The target is an MmcQ-like protein from Clostridia.

Target sequence: MDLQKVRDYFLSKPGTVEDTPFRIPVPVFKVGDKMFGLINIHEPDKESINLKYPKDRIHDLRSVFAEIQPGYHMNKDNWNTVYLDGQLEEDFIFELIDISYDLVFKSLTKKKQKEISEMDI

Starting nanobody, numbered sequentially along the chain: EVQLVESGGGLVQPGRSLTLSCAASGFTVSRYFMGWYRQAPGKQRELVAAISRRMIGYADSVKGRFTISRDNAKNSIYLQMNSLRPEDTALYYCARIDIYSYNPEYDVWGQGTQVTVSS

Modelled complex:
């Protein structure tokens, strides 16, 4: 999976800001000052992303897809680490990014949601 | 009217095989995340196999023994269960899973078909 393509997809979401808050540059993607994704670059041959996912269903995904694991250094109840070197299709990975974005976006105030939506005219 | 109807359950001896079928109506199975769940008495329902577009996933407990498939012409999904064990005894459900939902009530479930593997 091309990491540039994954990064570009994160940045395509409305109001997304990329940040590198760590000593080792780990790209973090935020909407409304809240994180909805990051790219793990610590293992050159085993790249992954961290994404938020609904807690009521998160164990179902982990049970059937080995590429989807409890979130590394994140709240494991609602964050996954998704490995990019497996069988998951590009479109499915982008759908997981969309889900994470939507979860975080919907947690923002209605005012903030409206401001972000109006920026993307 | 959206419906899922499972069939093919039964009583079998350990080591034997069964094929479960799930006929869908009111929607096209190839456009959705579809899965087989099972629930043994006193246990939580667990997802054992899933199919979405071309992706297929299995729980570790059934990997190598169970095969999920889809027939788009019949608008159906199947679960081929080989090398059955007493631990596979459960009520098996076909489900359409709305992976975008925060509320599982938006999922669509069949009534289930019983699989019993007798010792």

All structures and binding effects here are computed rather than measured.

The first mutant combines Arg54→Thr in the binder's CDR2 with Asn103→Thr in CDR3, and is predicted to be advantageous. Arg54 gives up a salt bridge to target Glu89, while Thr103 makes no lasting contact. Neighbouring Met55 gains packing against target Phe65, which may explain the benefit. This becomes the template, the best design so far and the basis for the next comparison.

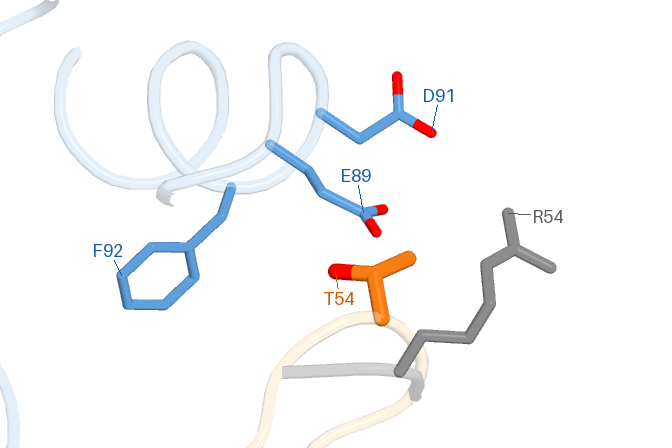
Arg54→Thr beside target Glu89, Asp91 and Phe92, with the old side chain gray, the new one orange and target residues blue. Here and below, any dashes link polar atoms that lie close in one sampled model; the text counts only contacts that most of the models share.

Met55→Lys with Tyr102→Leu is predicted to be damaging. Lys55 forms salt bridges with target Glu67 and Glu89 but stops packing against Leu88. In CDR3, Leu102 loses the tyrosine's contacts with target Pro54 and Lys106 and its hydrogen bond to the Leu103 backbone. The new charge pairs apparently cannot compensate, and the template stays.

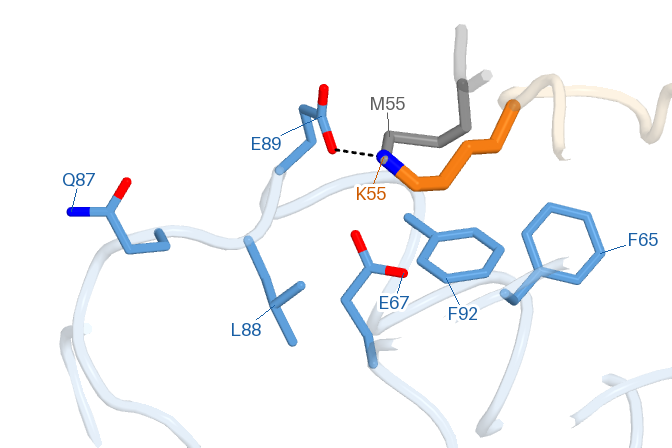
Met55→Lys among target Phe65, Glu67, Leu88, Glu89 and Phe92.

Three substitutions, Phe33→Trp, Thr54→Tyr and Ala59→Gln, together give a severely damaging prediction. No reliable binding pose emerges. Phe33, in CDR1, normally rests against target Phe65 and Phe92, where tryptophan may fit poorly, but the other changes could also be responsible.

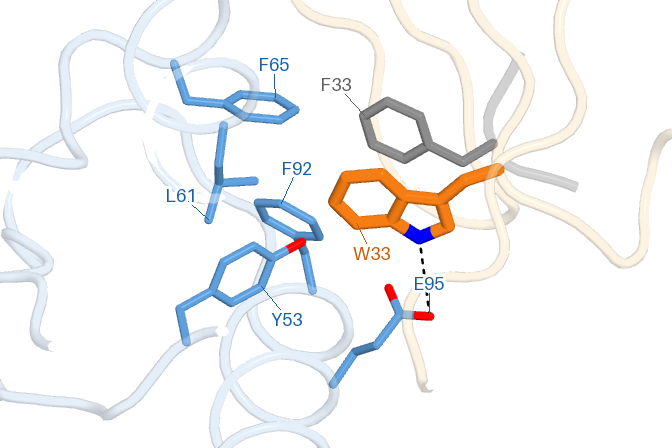
Phe33→Trp near target Leu61, Phe65 and Phe92.

Arg31→Asp, Asp98→Asn and Tyr100→Arg are jointly predicted to be advantageous. In CDR3, Arg100 keeps the tyrosine's packing against target Ile99 and adds salt bridges to Glu95, Asp98 and Asp102 along the same target helix. A long, positive side chain suits this acidic stretch and is the likeliest contributor, since the contacts of binder positions 31 and 98 are unchanged. All three enter the template.

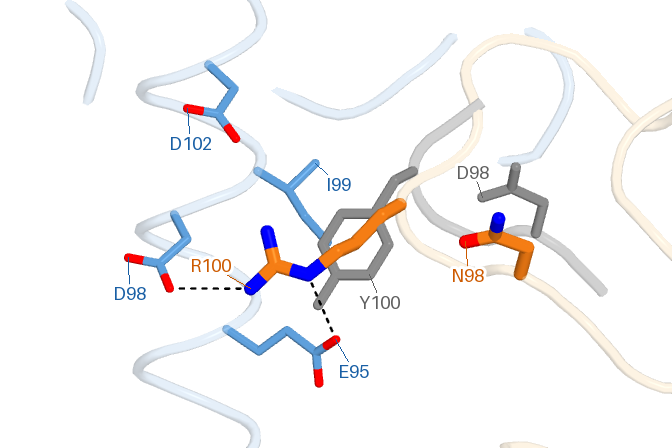
Tyr100→Arg and Asp98→Asn with target Glu95, Asp98, Ile99 and Asp102.

For Ile97→Arg plus Ser101→Arg, both in CDR3, the predicted effect is highly damaging. Arg97 reaches target Asp60, but puts positive charge beside target Arg57, where isoleucine simply packs. Arg101 likewise approaches target Lys106. Repulsion is a plausible cause, and binder Phe33 also slips away from its two aromatic partners.

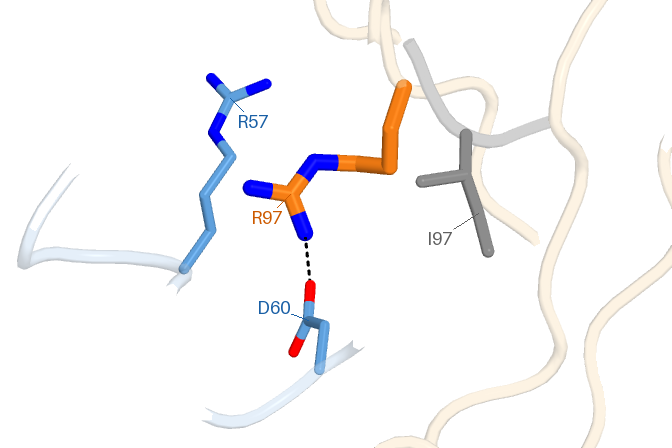
Ile97→Arg beside target Arg57 and Asp60.

Pairing Phe33→Asn with Gly57→Pro is predicted to be very damaging, and leaves the pose uncertain. Asparagine lacks the ring that meets target Phe65 and Phe92, while proline restricts the CDR2 backbone close to target Val64. Either could disrupt the fit.

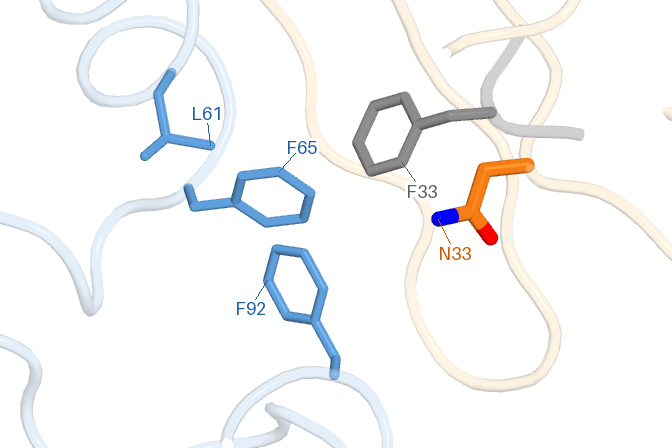
Phe33→Asn with target Leu61, Phe65 and Phe92.

The mutant carrying Ile97→Asp and Arg100→Asn is predicted to be strongly damaging. Asp97 trades packing against target Arg57 for a salt bridge with it, while the shorter, neutral Asn100 loses hold of the acidic helix altogether. One new charge pair seems a poor exchange for those losses.

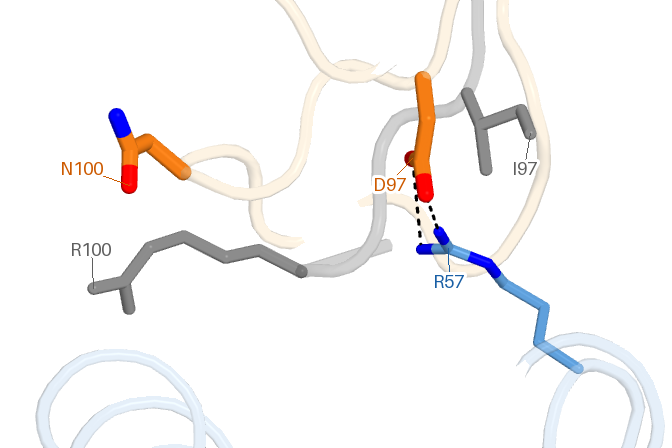
Arg100→Asn and Ile97→Asp with target Arg57, the old binder overlaid on the new pose.

Tyr102→Lys with Pro104→Arg is predicted to be advantageous. Lys102 retains packing against target Leu103, though not Lys106. Where proline only grazes the surface, Arg104 forms a salt bridge with target Asp60 and a hydrogen bond to the Asp56 backbone, despite lying near the positive Arg57. Binder Ser101 and Thr103 also gain backbone hydrogen bonds to target Arg57, suggesting that CDR3 settles more closely. The template takes both substitutions.

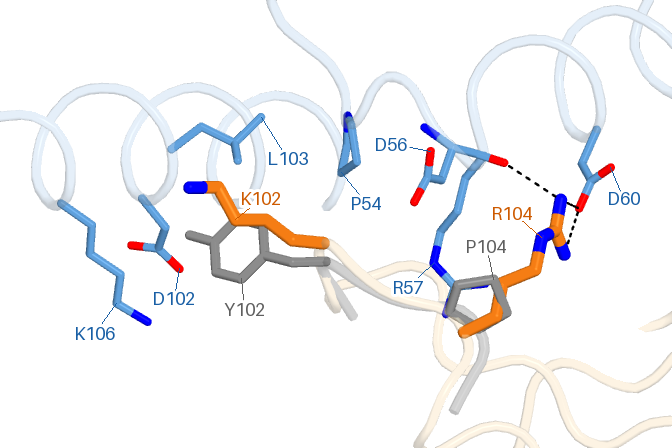
Tyr102→Lys and Pro104→Arg near target Asp56, Arg57, Asp60, Leu103 and Lys106.

Introducing Thr54→Asn and Asn98→Tyr is predicted to be damaging. Asn54 gains a hydrogen bond to target Glu89, and Tyr98 preserves the backbone bond to target Arg57. The cost may lie elsewhere, as binder Leu47, Ser101 and Arg104 all lose hydrogen bonds.

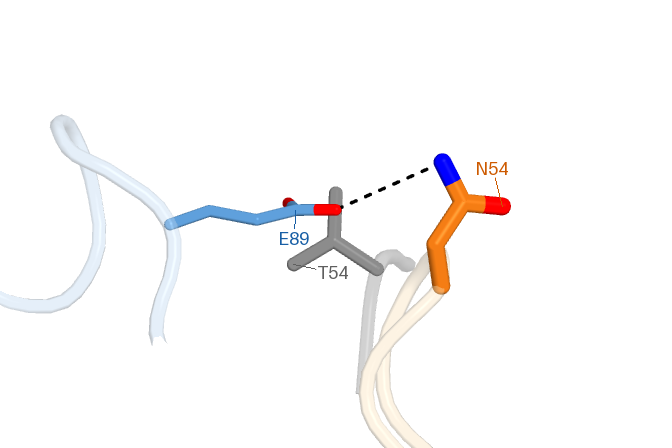
Thr54→Asn beside target Glu89, the old binder overlaid on the new pose.

With Gly57→Trp and Thr103→Arg, the prediction is severely damaging, and no dependable pose remains. Gly57 lies close to target Val64 and Phe65, perhaps leaving no room for a large ring. Arginine also adds positive charge at a position that otherwise bonds to target Arg57.

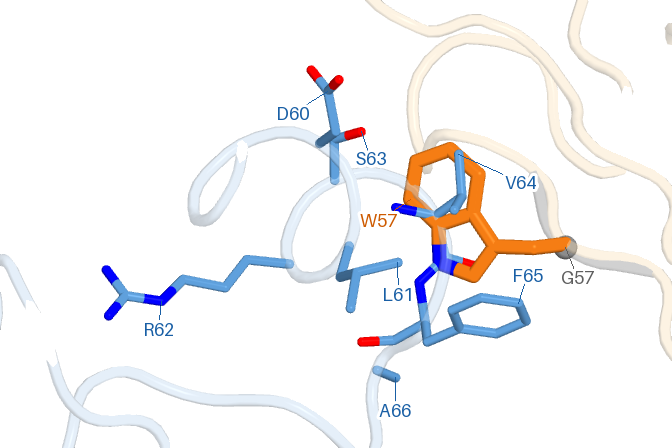
Gly57→Trp placed on the earlier pose, alongside target residues Asp60 to Ala66.

Asn98→Asp, Arg104→Pro and Glu105→Asp together are predicted to be damaging. Binder position 98 keeps its backbone bond, and 105 has no stable contact either way. Proline, however, gives up the links to target Asp56 and Asp60, which supports a useful role for Arg104.

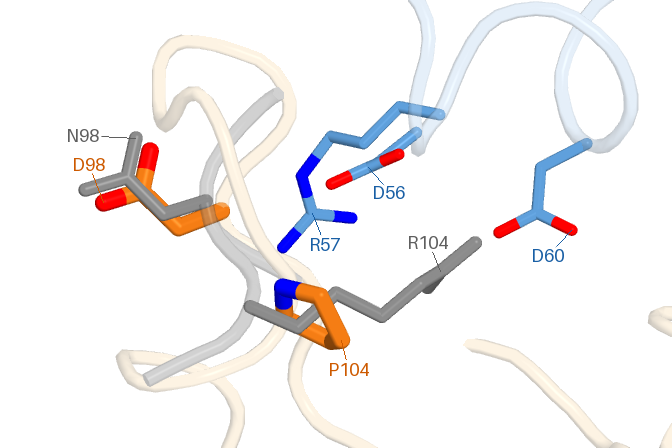
Arg104→Pro and Asn98→Asp with target Asp56, Arg57 and Asp60.

The combination of Tyr58→Phe, Ser101→Asp and Thr103→Val is predicted to be highly damaging. Phe58 maintains the backbone pairing with target Val64, which needs no hydroxyl. Positions 101 and 103 lose their backbone bonds to target Arg57, and binder Ile99 loses its bond to target Tyr53, pointing to a wider disturbance of CDR3.

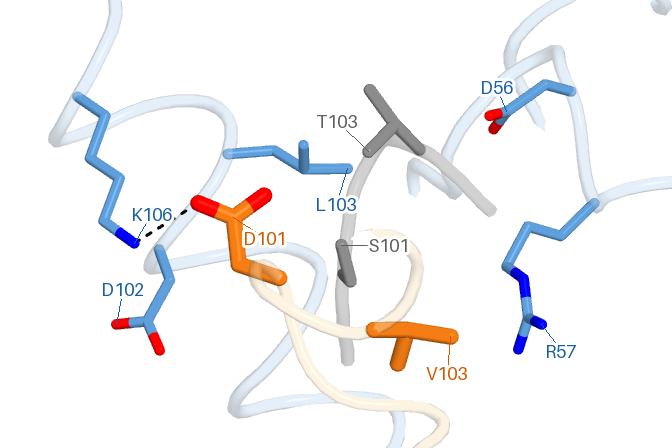
Ser101→Asp and Thr103→Val near target Asp56, Arg57 and Asp102.

Gly57→Met alongside Ser101→Thr is predicted to be very damaging. There is no trustworthy pose to inspect, as with every replacement of Gly57 tried. Glycine's small size or flexibility may matter beside target Val64 and Phe65, although it is never changed alone.

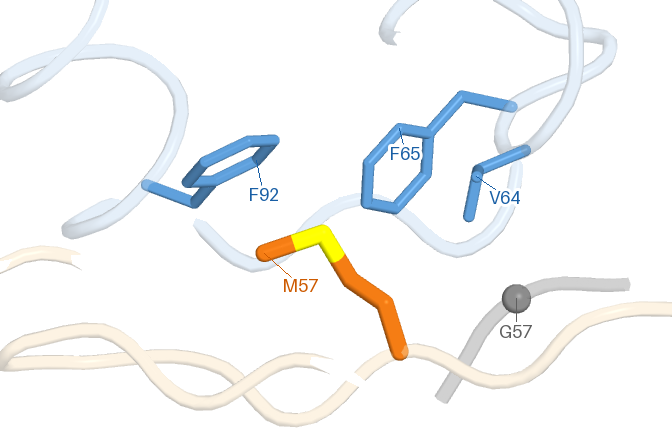
Gly57→Met with target Val64, Phe65 and Phe92.

On its own, Ile99→Trp in CDR3 is predicted to be advantageous. The backbone bond to target Tyr53 survives, while side-chain packing shifts from target Glu95 and Ile99 to Asp60, Leu61 and Phe92. The broad indole ring probably fills the space between these helical stretches better. Framework Tyr37 also gains a hydrogen bond to target Arg57, and despite some contacts lost elsewhere, Trp99 joins the template.

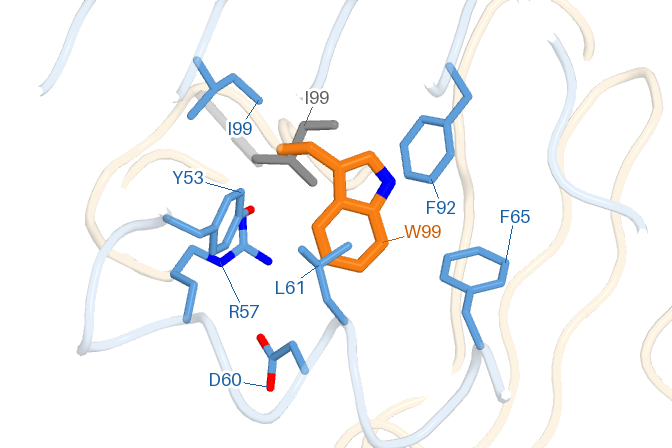
Ile99→Trp among target Tyr53, Asp60, Leu61, Phe92 and Ile99.

Met55→His with Trp99→Phe yields a strongly damaging prediction. His55 meets target Phe65 instead of Leu88, Glu89 and Phe92, and the smaller Phe99 ring packs only against target Leu61. Both positions thus let go of target Phe92, plausibly weakening the hydrophobic centre of the interface. Backbone bonds to target Ser63 and Val64 disappear too.

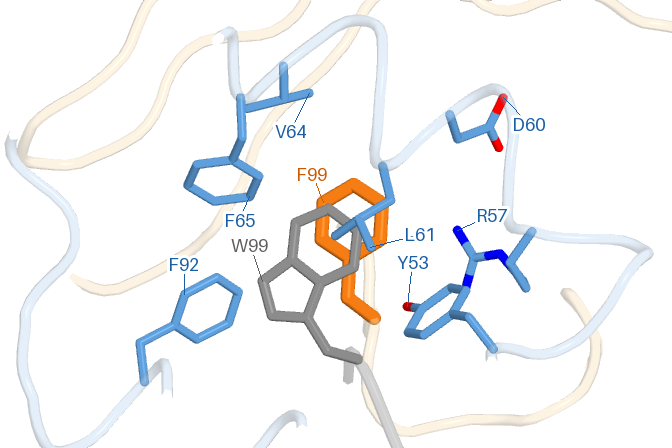
Trp99→Phe near target Tyr53, Asp60, Leu61 and Phe92.

The single substitution Ile97→Phe is predicted to be severely damaging, with no convincing pose. Ile97 only brushes target Arg57 in this template, so its contacts do not explain the result. It may help shape CDR3 in a way that a bulkier ring cannot.

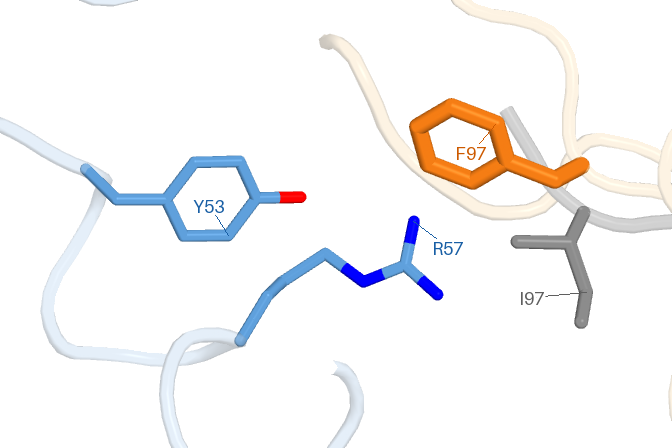
Ile97→Phe placed on the earlier pose, beside target Tyr53 and Arg57.

Arg100→Val plus Lys102→Glu is predicted to be damaging. Packing against target Ile99 and Pro54 persists, but the salt bridges to target Glu95 and Asp98 vanish. Hydrophobic contact alone seems to serve this acidic helix less well, though the charge reversal at 102 may contribute.

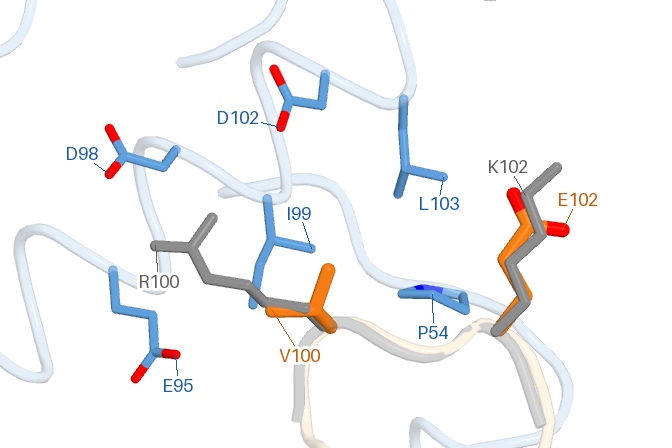
Arg100→Val and Lys102→Glu with target Pro54, Glu95, Asp98 and Ile99.

Lys102→Ile is predicted to be tolerated, with essentially no change. Lysine packs against target Pro54 whereas isoleucine only skims it, so neither that packing nor the positive charge appears essential. The template keeps Lys102.

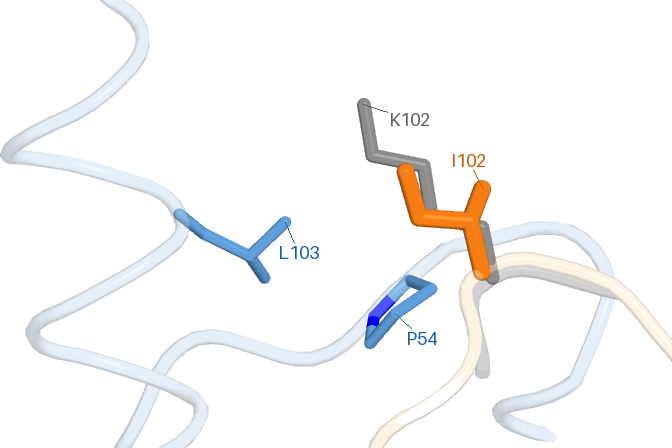
Lys102→Ile beside target Pro54 and Leu103.

The best design overall carries Arg31→Asp, Arg54→Thr, Asp98→Asn, Ile99→Trp, Tyr100→Arg, Tyr102→Lys, Asn103→Thr and Pro104→Arg. Its interface is modelled with confidence, and its predicted binding is far better than the starting nanobody's.

Final sequence: EVQLVESGGGLVQPGRSLTLSCAASGFTVSDYFMGWYRQAPGKQRELVAAISRTMIGYADSVKGRFTISRDNAKNSIYLQMNSLRPEDTALYYCARINWRSKTREYDVWGQGTQVTVSS

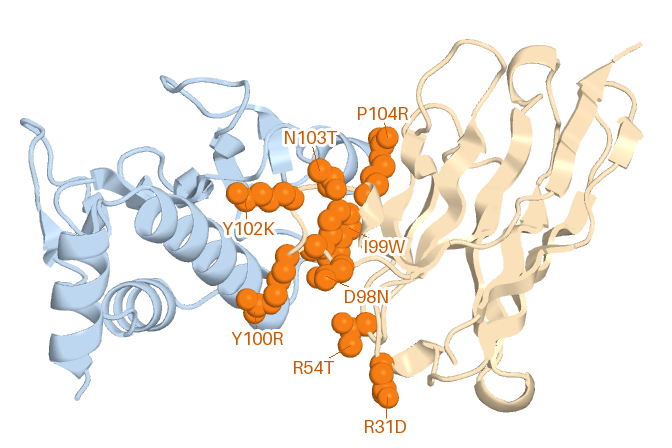
The final complex, with the target pale blue, the binder pale orange and side chains that differ from the start as orange spheres.

The predictions favor a binder that covers the target's hydrophobic patch of Leu61, Phe65, Leu88 and Phe92 with aromatic or flexible nonpolar side chains: Phe33, Met55 and Trp99, the last being the only gain isolated by a single substitution. Around that patch they favor matched charges, with Arg100 facing target Glu95 and Asp98, Arg104 reaching target Asp60, and Asp107 pairing with target Arg57. Framework Tyr37 and Leu47 add packing, backbone hydrogen bonds from binder positions 47, 56, 58, 98 and 99 hold the arrangement, and position 102 accepts either lysine or isoleucine.

The clearest thing to avoid is a bulky ring at binder position 97. Combined substitutions also argue, less directly, against charged residues at 97 or 101, replacing Gly57 or Phe33, putting polar side chains at 55, and removing the arginines at 100 and 104.